# Designing a minibinder against a Novosphingobium DUF2917 protein

The target is a DUF2917 domain-containing protein from Novosphingobium.

Target sequence: MIAREVRRHDDGAIPPVPAERSSTRLRVTGKLQLAQRGPVLLTDDGAWLLETEKDLRSLVGQTIVAEGERHGLDHLRVDYAAPARDRP

Starting binder sequence: SAEEEGIEYFERLLRGDAFLVDPDGNIIDVDPADLDPDDVDIPDDELDVDLSGYSFYVRDPNSGRWVKVPVPAAAFSREFRRFIRRIIRRYLRQ

Co-folded model of the target and the binder:
């Protein structure tokens, strides 16, 4: 397995860095709202479009902390969300 | 010019590259499929839309990120303010 570092990827055909940012985790605090395009986290200087399997309906209208990985240019794949006041 | 800036912001709203947030935090998001191009004219006395406390979010074409910008009332055209008033009446309140 380890011996497959044969330099055939050194020909410059190393796959584009498609997932290196997938290890980049973000923690964003903002106001959660629903829009026609889906849930949105509004911050003081911008916004994130949220992708999540979690039910966020109980958090709508509240300031929350959302954690997850950036997806694309303006999306955050959220796997943790909680009211900001409940997080010490 | 202020008129040109207002038209540009209006076009961003129609493309889905912008949205407004009212003072209560509700998102006013324009869906072009919901717009009726045959809507009757709004009377001139209804064109004076109060945008105090509203926030404008636009998608930066270079970064693709949403950025909060102030709403420059002086930059908006009469057509843009008329459009915004129609949206506010249709989606948020009577």
């Amino acid at each position: 397995m380890i011996a497959r570092e044969v330099r055939r990827h050194d020909d410059g055909a190393i796959p584009p860095v498609p997932a290196e940012r997938s290890s980049t985790r973000l923690r964003v605090t903002g106001k959660l709202q629903l829009a026609q395009r889906g849930p949105v986290l509004l911050t003081d200087d911008g916004a994130w479009l949220l992708e999540t399997e979690k039910d966020l309906r109980s958090l709508v209208g509240q300031t929350i902390v959302a954690e997850g990985e950036r997806h694309g240019l303006d999306h955050l794949r959220v796997d943790y969300a909680a009211p900001a006041r409940d997080r010490p | 010019s202020a008129e040109e800036e207002g038209i540009e912001y209006f076009e961003r709203l129609l493309r889905g590259d912008a949205f407004l947030v009212d003072p209560d935090g509700n998102i006013i998001d324009v869906d072009p499929a919901d717009l009726d191009p045959d809507d009757v004219d709004i009377p001139d006395d209804e064109l004076d839309v109060d945008l105090s406390g509203y926030s404008f979010y636009v998608r930066d074409p270079n970064s693709g990120r949403w950025v909060k910008v102030p709403v420059p009332a002086a930059a908006f055209s009469r057509e843009f303010r008329r459009f915004i008033r129609r949206i506010i009446r249709r989606y948020l309140r009577q």

All structures and outcomes here come from computed predictions, and none from measurement.

## The binder's strands and outlying positions

Round 1. What happens when the binder's Asp29 changes to Glu in a loop, and Tyr57 to Lys in its second strand?

Result: The modelled interface deteriorates sharply, and the binder can no longer be placed reliably. In the starting design, Asp29 forms a salt bridge with the target's Arg37, while Tyr57 rests against the target's Leu42, Gly46 and Ala47 and hydrogen-bonds to the backbone of Thr43. Glu keeps the negative charge, whereas Lys replaces a flat ring with a charged chain. That makes Lys the likelier culprit, though the pair cannot be separated here. The starting design remains the current lead.

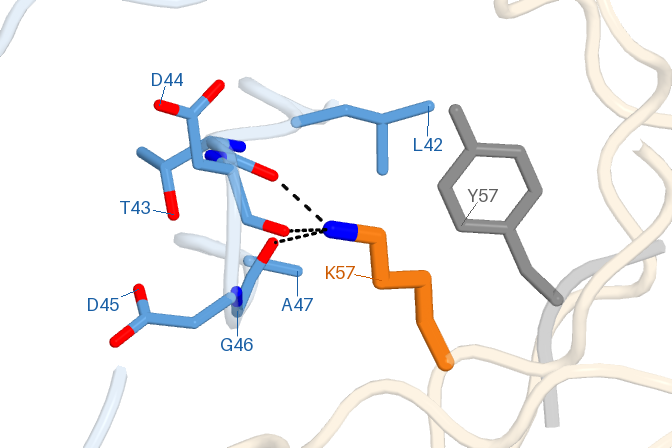
Tyr57 to Lys beside target residues Leu42 to Ala47, with the old side chain gray, the new one orange and the target's residues blue. Throughout, dashed lines are the polar contacts of just the one model drawn; the description keeps to bonds found in a majority of the models.

Round 2. How does the binder fare with Val21 to Phe in its first strand and Asp34 to Ser in a loop?

Result: It ranks far lower, with no dependable binding arrangement. Val21 sits against the target's Leu42, and Asp34 only grazes the target's Gln36. A bulky ring may not fit where valine does, but either change could contribute.

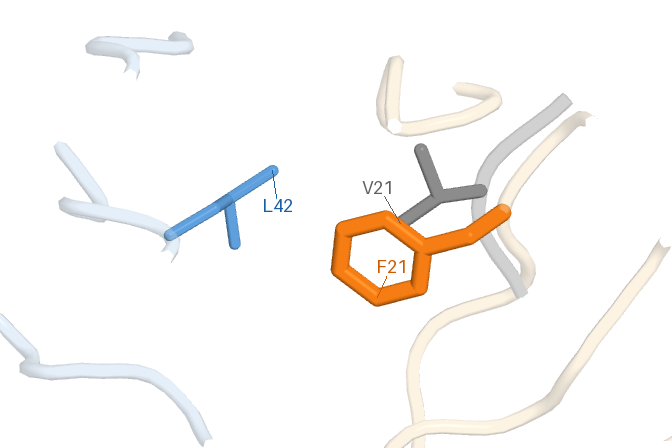
Val21 to Phe, with the target's Leu42.

Round 3. What follows from Gly64 to Pro in the binder's third strand?

Result: Predicted affinity decreases greatly, and the docking becomes uncertain. Gly64 merely brushes the target's Leu73 and Asp74, so lost contacts explain little. Glycine permits backbone shapes that proline cannot adopt, and this strand may need one of them.

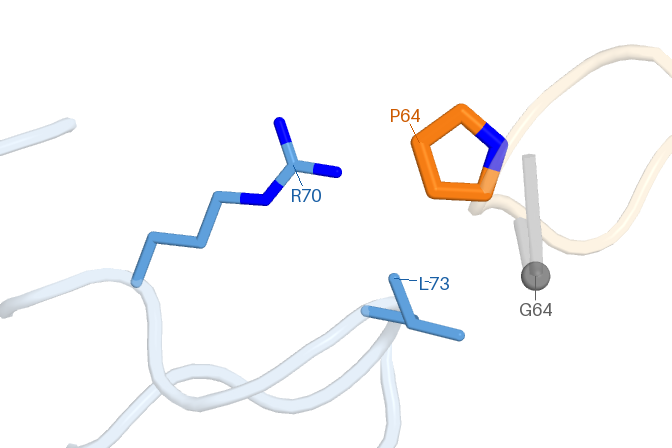
Gly64 to Pro, near the target's Arg70 and Leu73.

Round 4. What is the effect of Tyr57 to Asn with Arg59 to Glu, both in the binder's second strand?

Result: The pair is predicted to be very harmful, leaving no trustworthy model of the complex. Asn lacks the ring that covers the target's Leu42, Gly46 and Ala47. Arg59 forms a salt bridge with the target's Asp74, and Glu would put like charges there. Either could account for the decline.

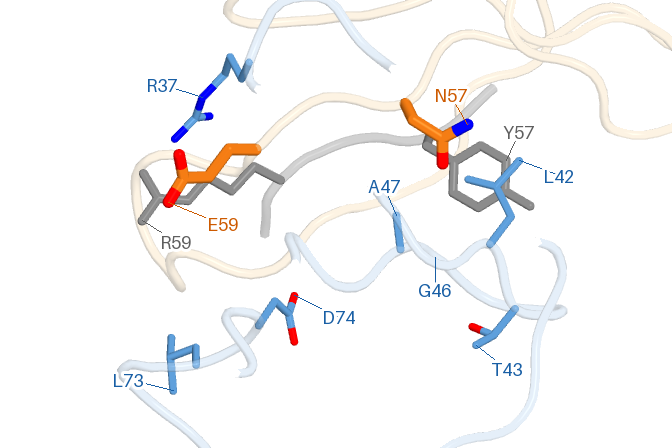
Tyr57 to Asn and Arg59 to Glu, with target residues including Leu42, Gly46, Ala47 and Asp74.

Round 5. What does Tyr91 to Glu do in the binder's third helix?

Result: The ranking is essentially unchanged. Neither side chain keeps up any contact with the target, which probably explains why such different chemistry is tolerated. The change is not kept.

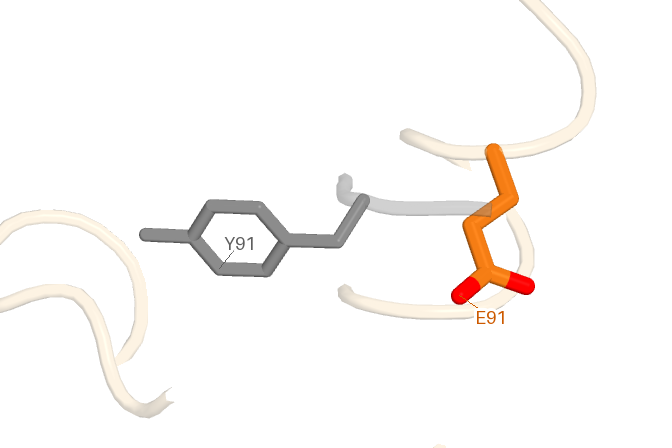
Tyr91 to Glu, with the old binder laid onto the new pose and no target residue close enough to draw.

Round 6. How does the binder respond to Tyr57 to Asp alone?

Result: The design ranks far lower, and its position on the target becomes unclear. This time the loss belongs to position 57. Asp can neither cover the target's Leu42, Gly46 and Ala47 as the ring does nor easily reproduce the hydrogen bond to the Thr43 backbone. Together with the Lys and Asn designs, this suggests that the patch wants a large, mostly nonpolar side chain.

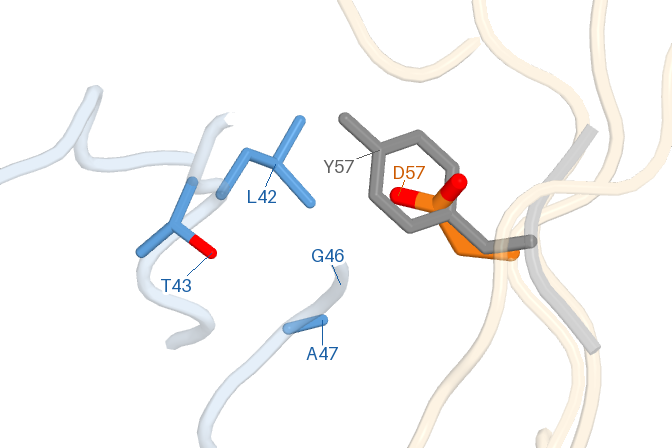
Tyr57 to Asp, with the target's Leu42, Thr43, Gly46 and Ala47.

## The loop after the first strand, and the flanking strands

Round 7. What comes of Gly25 to Gln in a binder loop?

Result: The change is predicted to be harmless, with no clear benefit. The backbone hydrogen bond to the target's Gln33 persists, and the new side chain leans on the target's Lys31. There appears to be room here, but this added contact does not displace the current lead.

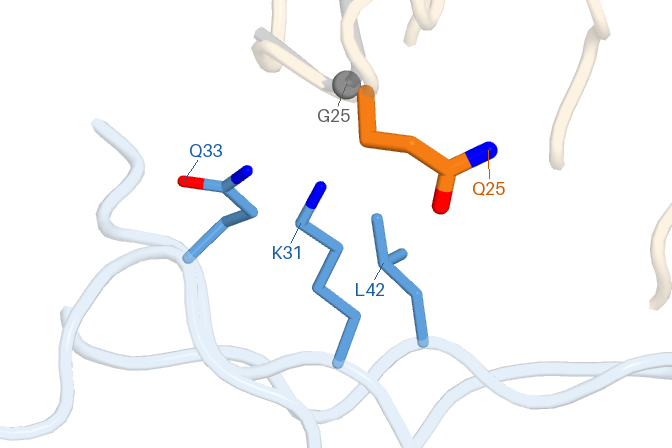
Gly25 to Gln, with the target's Lys31, Gln33 and Leu42.

Round 8. What happens with Gly64 to Thr in the binder's third strand?

Result: The modelled interface deteriorates severely, and no convincing placement remains. Glycine makes only marginal contact with the target's Leu73 and Asp74, yet Thr fares as badly as Pro. The position probably needs glycine's backbone freedom, its small size, or both.

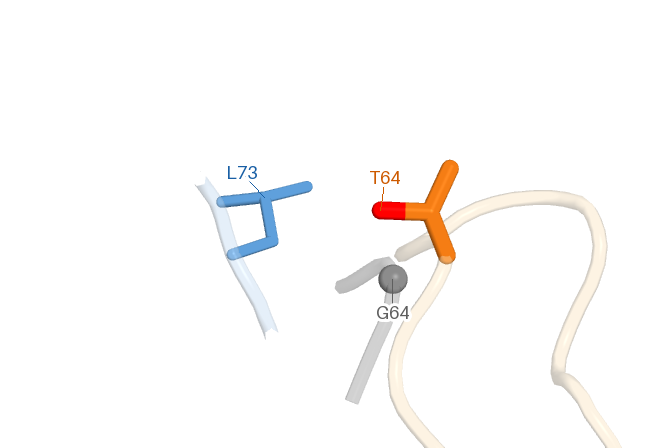
Gly64 to Thr, beside the target's Leu73.

Round 9. How does the binder fare with Val21 to Met alone?

Result: Predicted affinity decreases steeply, and the bound arrangement is again in doubt. Met is hydrophobic like Val, so it might seem to suit the target's Leu42. It is also longer and lacks valine's strand-favoring branch. Since the Phe design also ranks far lower, crowding or a disturbed first strand is a plausible cause.

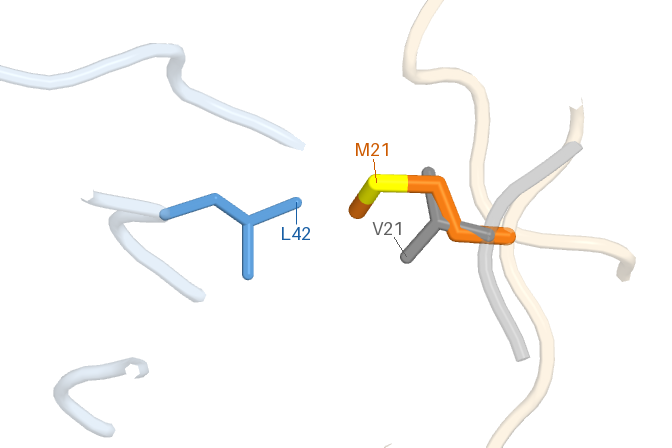
Val21 to Met, with the target's Leu42.

Round 10. What is the effect of Lys68 to Arg in the binder's third strand?

Result: The modelled interface improves, and this design becomes the current lead. Like Lys, Arg lies against the target's Asp45 and pairs with it backbone to backbone. It also adds a hydrogen bond to the backbone of the target's Asp44, perhaps helped by its longer reach and extra donors.

Contacts shift elsewhere too. The binder's Asp17 gains a salt bridge with the target's Arg37, Phe19 meets Ala35, and Asn26 hydrogen-bonds to Gln33. Meanwhile the binder's Ile27, Tyr57 and Trp66 lose their packing against the target's Val40, Ala47 and Arg37, respectively. The gain may reflect this wider resettling as much as the new local bond.

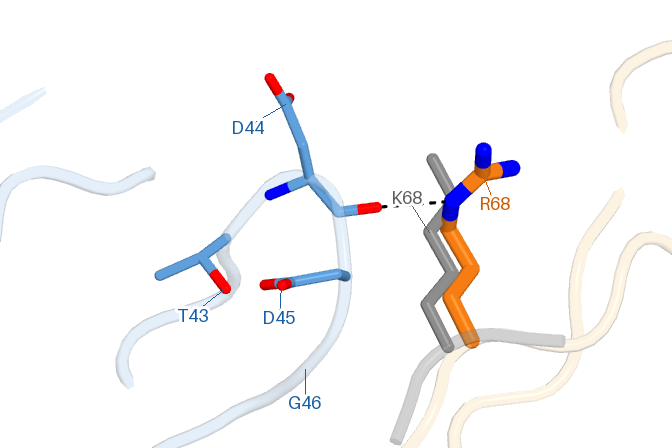
Lys68 to Arg, with the target's Thr43, Asp44, Asp45 and Gly46.

Round 11. What follows from Gly25 to Leu in the binder's loop?

Result: This design ranks higher and takes over as the current lead, carrying Arg68 with it. Leu keeps the backbone hydrogen bond to the target's Gln33 and nestles against both Lys31 and Leu42. Gln reached only Lys31, so covering the nonpolar Leu42 may make the difference. The gain comes even though the binder's Val21 loses touch with Leu42 and Arg68 loses its hydrogen bonds to the target's Asp44 and Asp45 backbones.

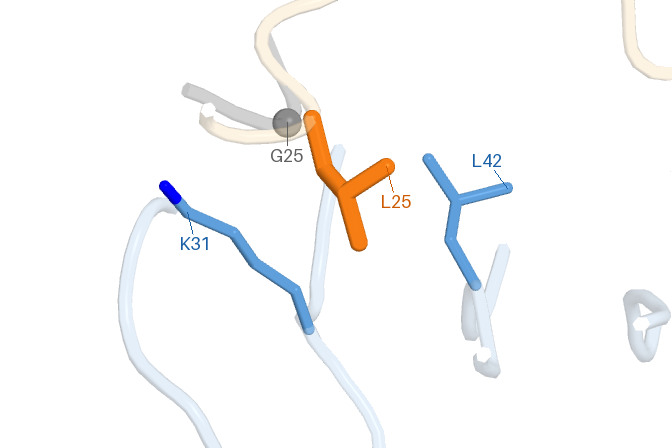
Gly25 to Leu, with the target's Lys31 and Leu42.

## Around the target's Arg37, Asp74 and Lys31

Round 12. What happens when the binder's Asp17 changes to Glu in a loop, and Trp66 to Phe in the third strand?

Result: Predicted affinity increases, and both changes join the current lead. Glu17 retains the salt bridge with the target's Arg37, and its longer chain also lies along that residue. Phe66 covers the target's Gly46, Ala47, Leu49 and Asp74 just as Trp did, with the hydrogen bond to Asp74 now made through the binder's backbone.

Nearby, the binder's Arg15 gains a backbone hydrogen bond to the target's Arg37, Phe19 reaches Leu49, and Arg65 settles against Trp48. A longer acid and a smaller ring may let the surfaces fit more closely, but neither change can be credited alone.

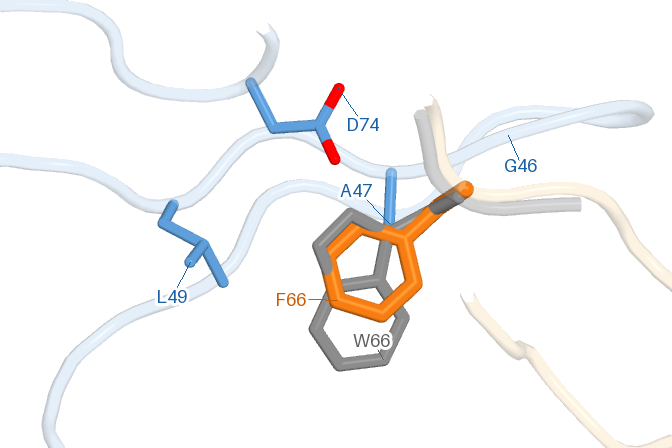
Trp66 to Phe, with the target's Gly46, Ala47, Leu49 and Asp74.

Round 13. How does the binder respond to Asp24 to Gln in a loop, with Arg59 to Lys in the second strand?

Result: The modelled interface holds about level, so the current lead stays. Position 24 hydrogen-bonds to the target's Lys31 through its backbone, which Gln can do equally well. Lys59 preserves the salt bridge with the target's Asp74, suggesting that either positive side chain serves.

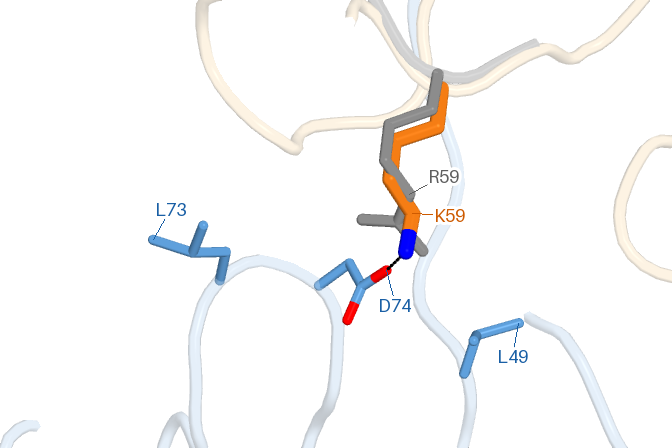
Arg59 to Lys, with the target's Leu49, Leu73 and Asp74.

Round 14. What comes of Leu25 to Arg together with Val40 to Pro, both in binder loops?

Result: The pair ranks about the same as the current lead and is not kept. Arg25 still lies against the target's Lys31 and Leu42, probably using its nonpolar stem much as Leu does. It also reaches Thr43 and Asp44, hydrogen-bonds to the Leu42 backbone and forms a salt bridge with Asp44, but gives up the backbone bond to Gln33. Binder position 40 has no lasting target contact as Val or Pro.

Elsewhere, the binder's Val21 returns to the target's Leu42, Asn26 switches its hydrogen bond from Gln33 to Lys31, and Ile27 bonds to Gln33 through its backbone. The extra contacts bring no net gain, perhaps because exposed polar groups must give up water to form them.

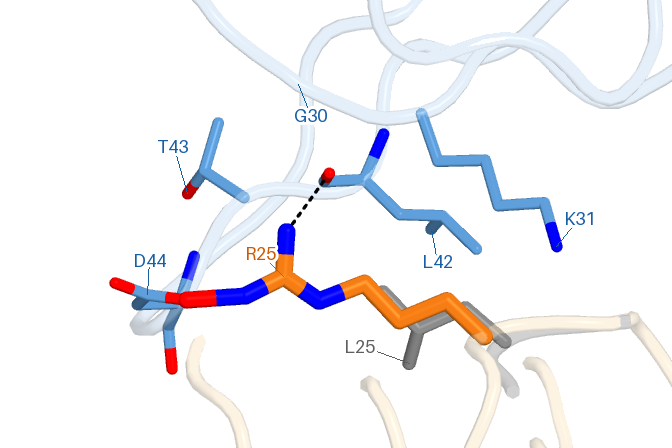
Leu25 to Arg, with target residues including Lys31, Leu42, Thr43 and Asp44.

Round 15. What does Phe19 to Tyr do in the binder's first strand?

Result: Predicted affinity barely moves, and Phe stays. Both rings rest on the target's Ala35 and Val40, but Tyr no longer touches Leu49. Its hydroxyl appears to be tolerated without adding anything at this nonpolar patch.

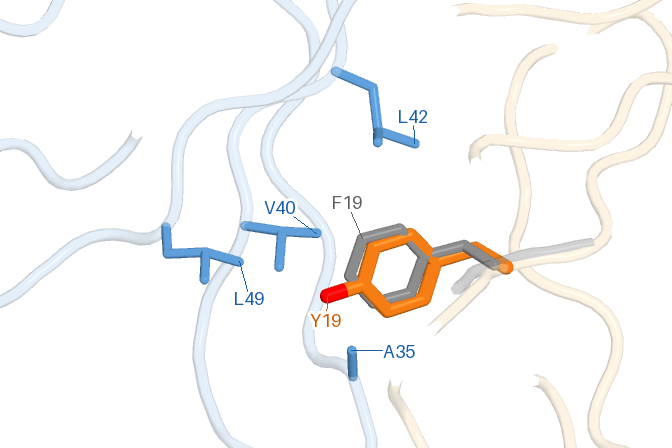
Phe19 to Tyr, with the target's Ala35, Val40, Leu42 and Leu49.

Round 16. What is the effect of Arg15 to Lys in the binder's first helix?

Result: The swap is predicted to be harmless, and the current lead stands. Both residues hydrogen-bond to the target's Arg37 through the binder's backbone, which probably makes the choice between them unimportant.

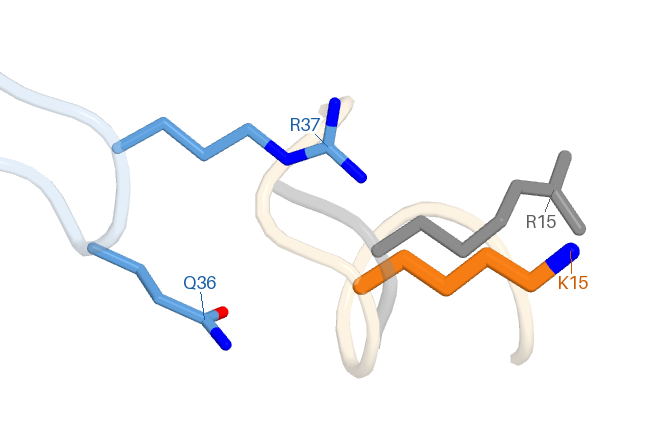
Arg15 to Lys, with the target's Gln36 and Arg37.

Round 17. How does the binder fare with Asp24 to Asn alone?

Result: It ranks level with the current lead, which is retained. The backbone hydrogen bond to the target's Lys31 survives. As with Gln, removing the negative charge has little effect, suggesting that this contact does not depend on it.

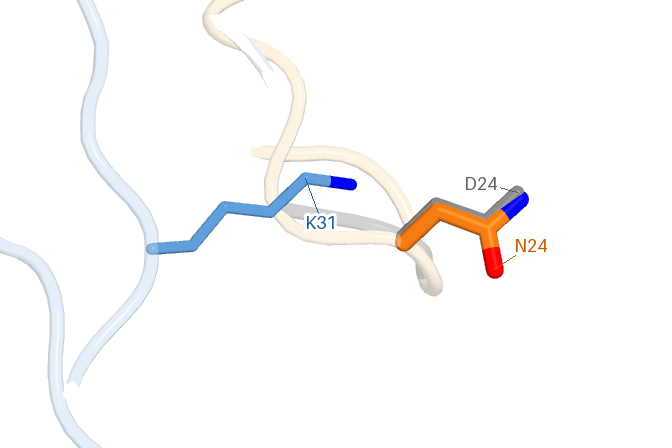
Asp24 to Asn, with the target's Lys31.

## What this target wants from a binder

The best design comes from round 12 and combines Asp17 to Glu, Gly25 to Leu, Trp66 to Phe and Lys68 to Arg. It ranks far higher than the starting design, and its interface is predicted with confidence.

Final binder sequence: SAEEEGIEYFERLLRGEAFLVDPDLNIIDVDPADLDPDDVDIPDDELDVDLSGYSFYVRDPNSGRFVRVPVPAAAFSREFRRFIRRIIRRYLRQ

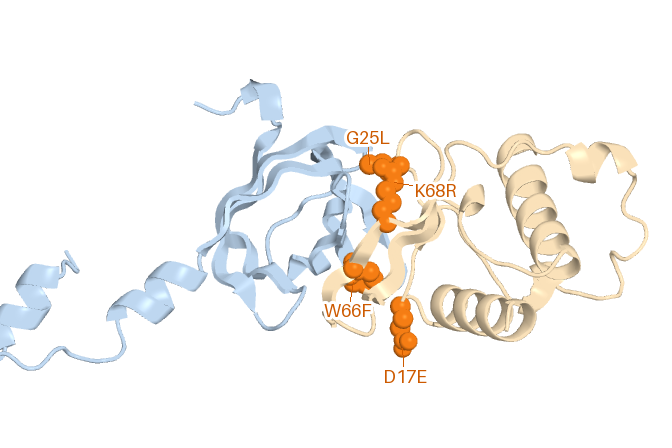
The final complex, with the target pale blue, the binder pale orange and the side chains that differ from the start shown as orange spheres.

The predictions favor nonpolar cover for the target's strands. The binder's Tyr57 lies over Leu42, Gly46 and Ala47 and bonds to the Thr43 backbone. Aromatic rings at binder positions 19 and 66 cover the target's surface from Ala35 and Val40 across to Leu49 and Ala47, with Ile27 against Gln33 and Ala35. Binder position 25 benefits from a side chain that reaches the target's Leu42, as Leu does.

Around this core, the models favor complementary charges: an acid at binder position 17 for the target's Arg37, Arg or Lys at 59 for Asp74, and Arg at 68 beside Asp45. Binder positions 15 and 24 work through their backbones and accept the similar side chains tried, while 91 lies outside the interface.

The predictions argue against replacing the binder's Tyr57 with a small polar or charged residue, enlarging Val21, or substituting Gly64. Reversing the charge at 59 also looks risky, although that change appears only alongside one at Tyr57.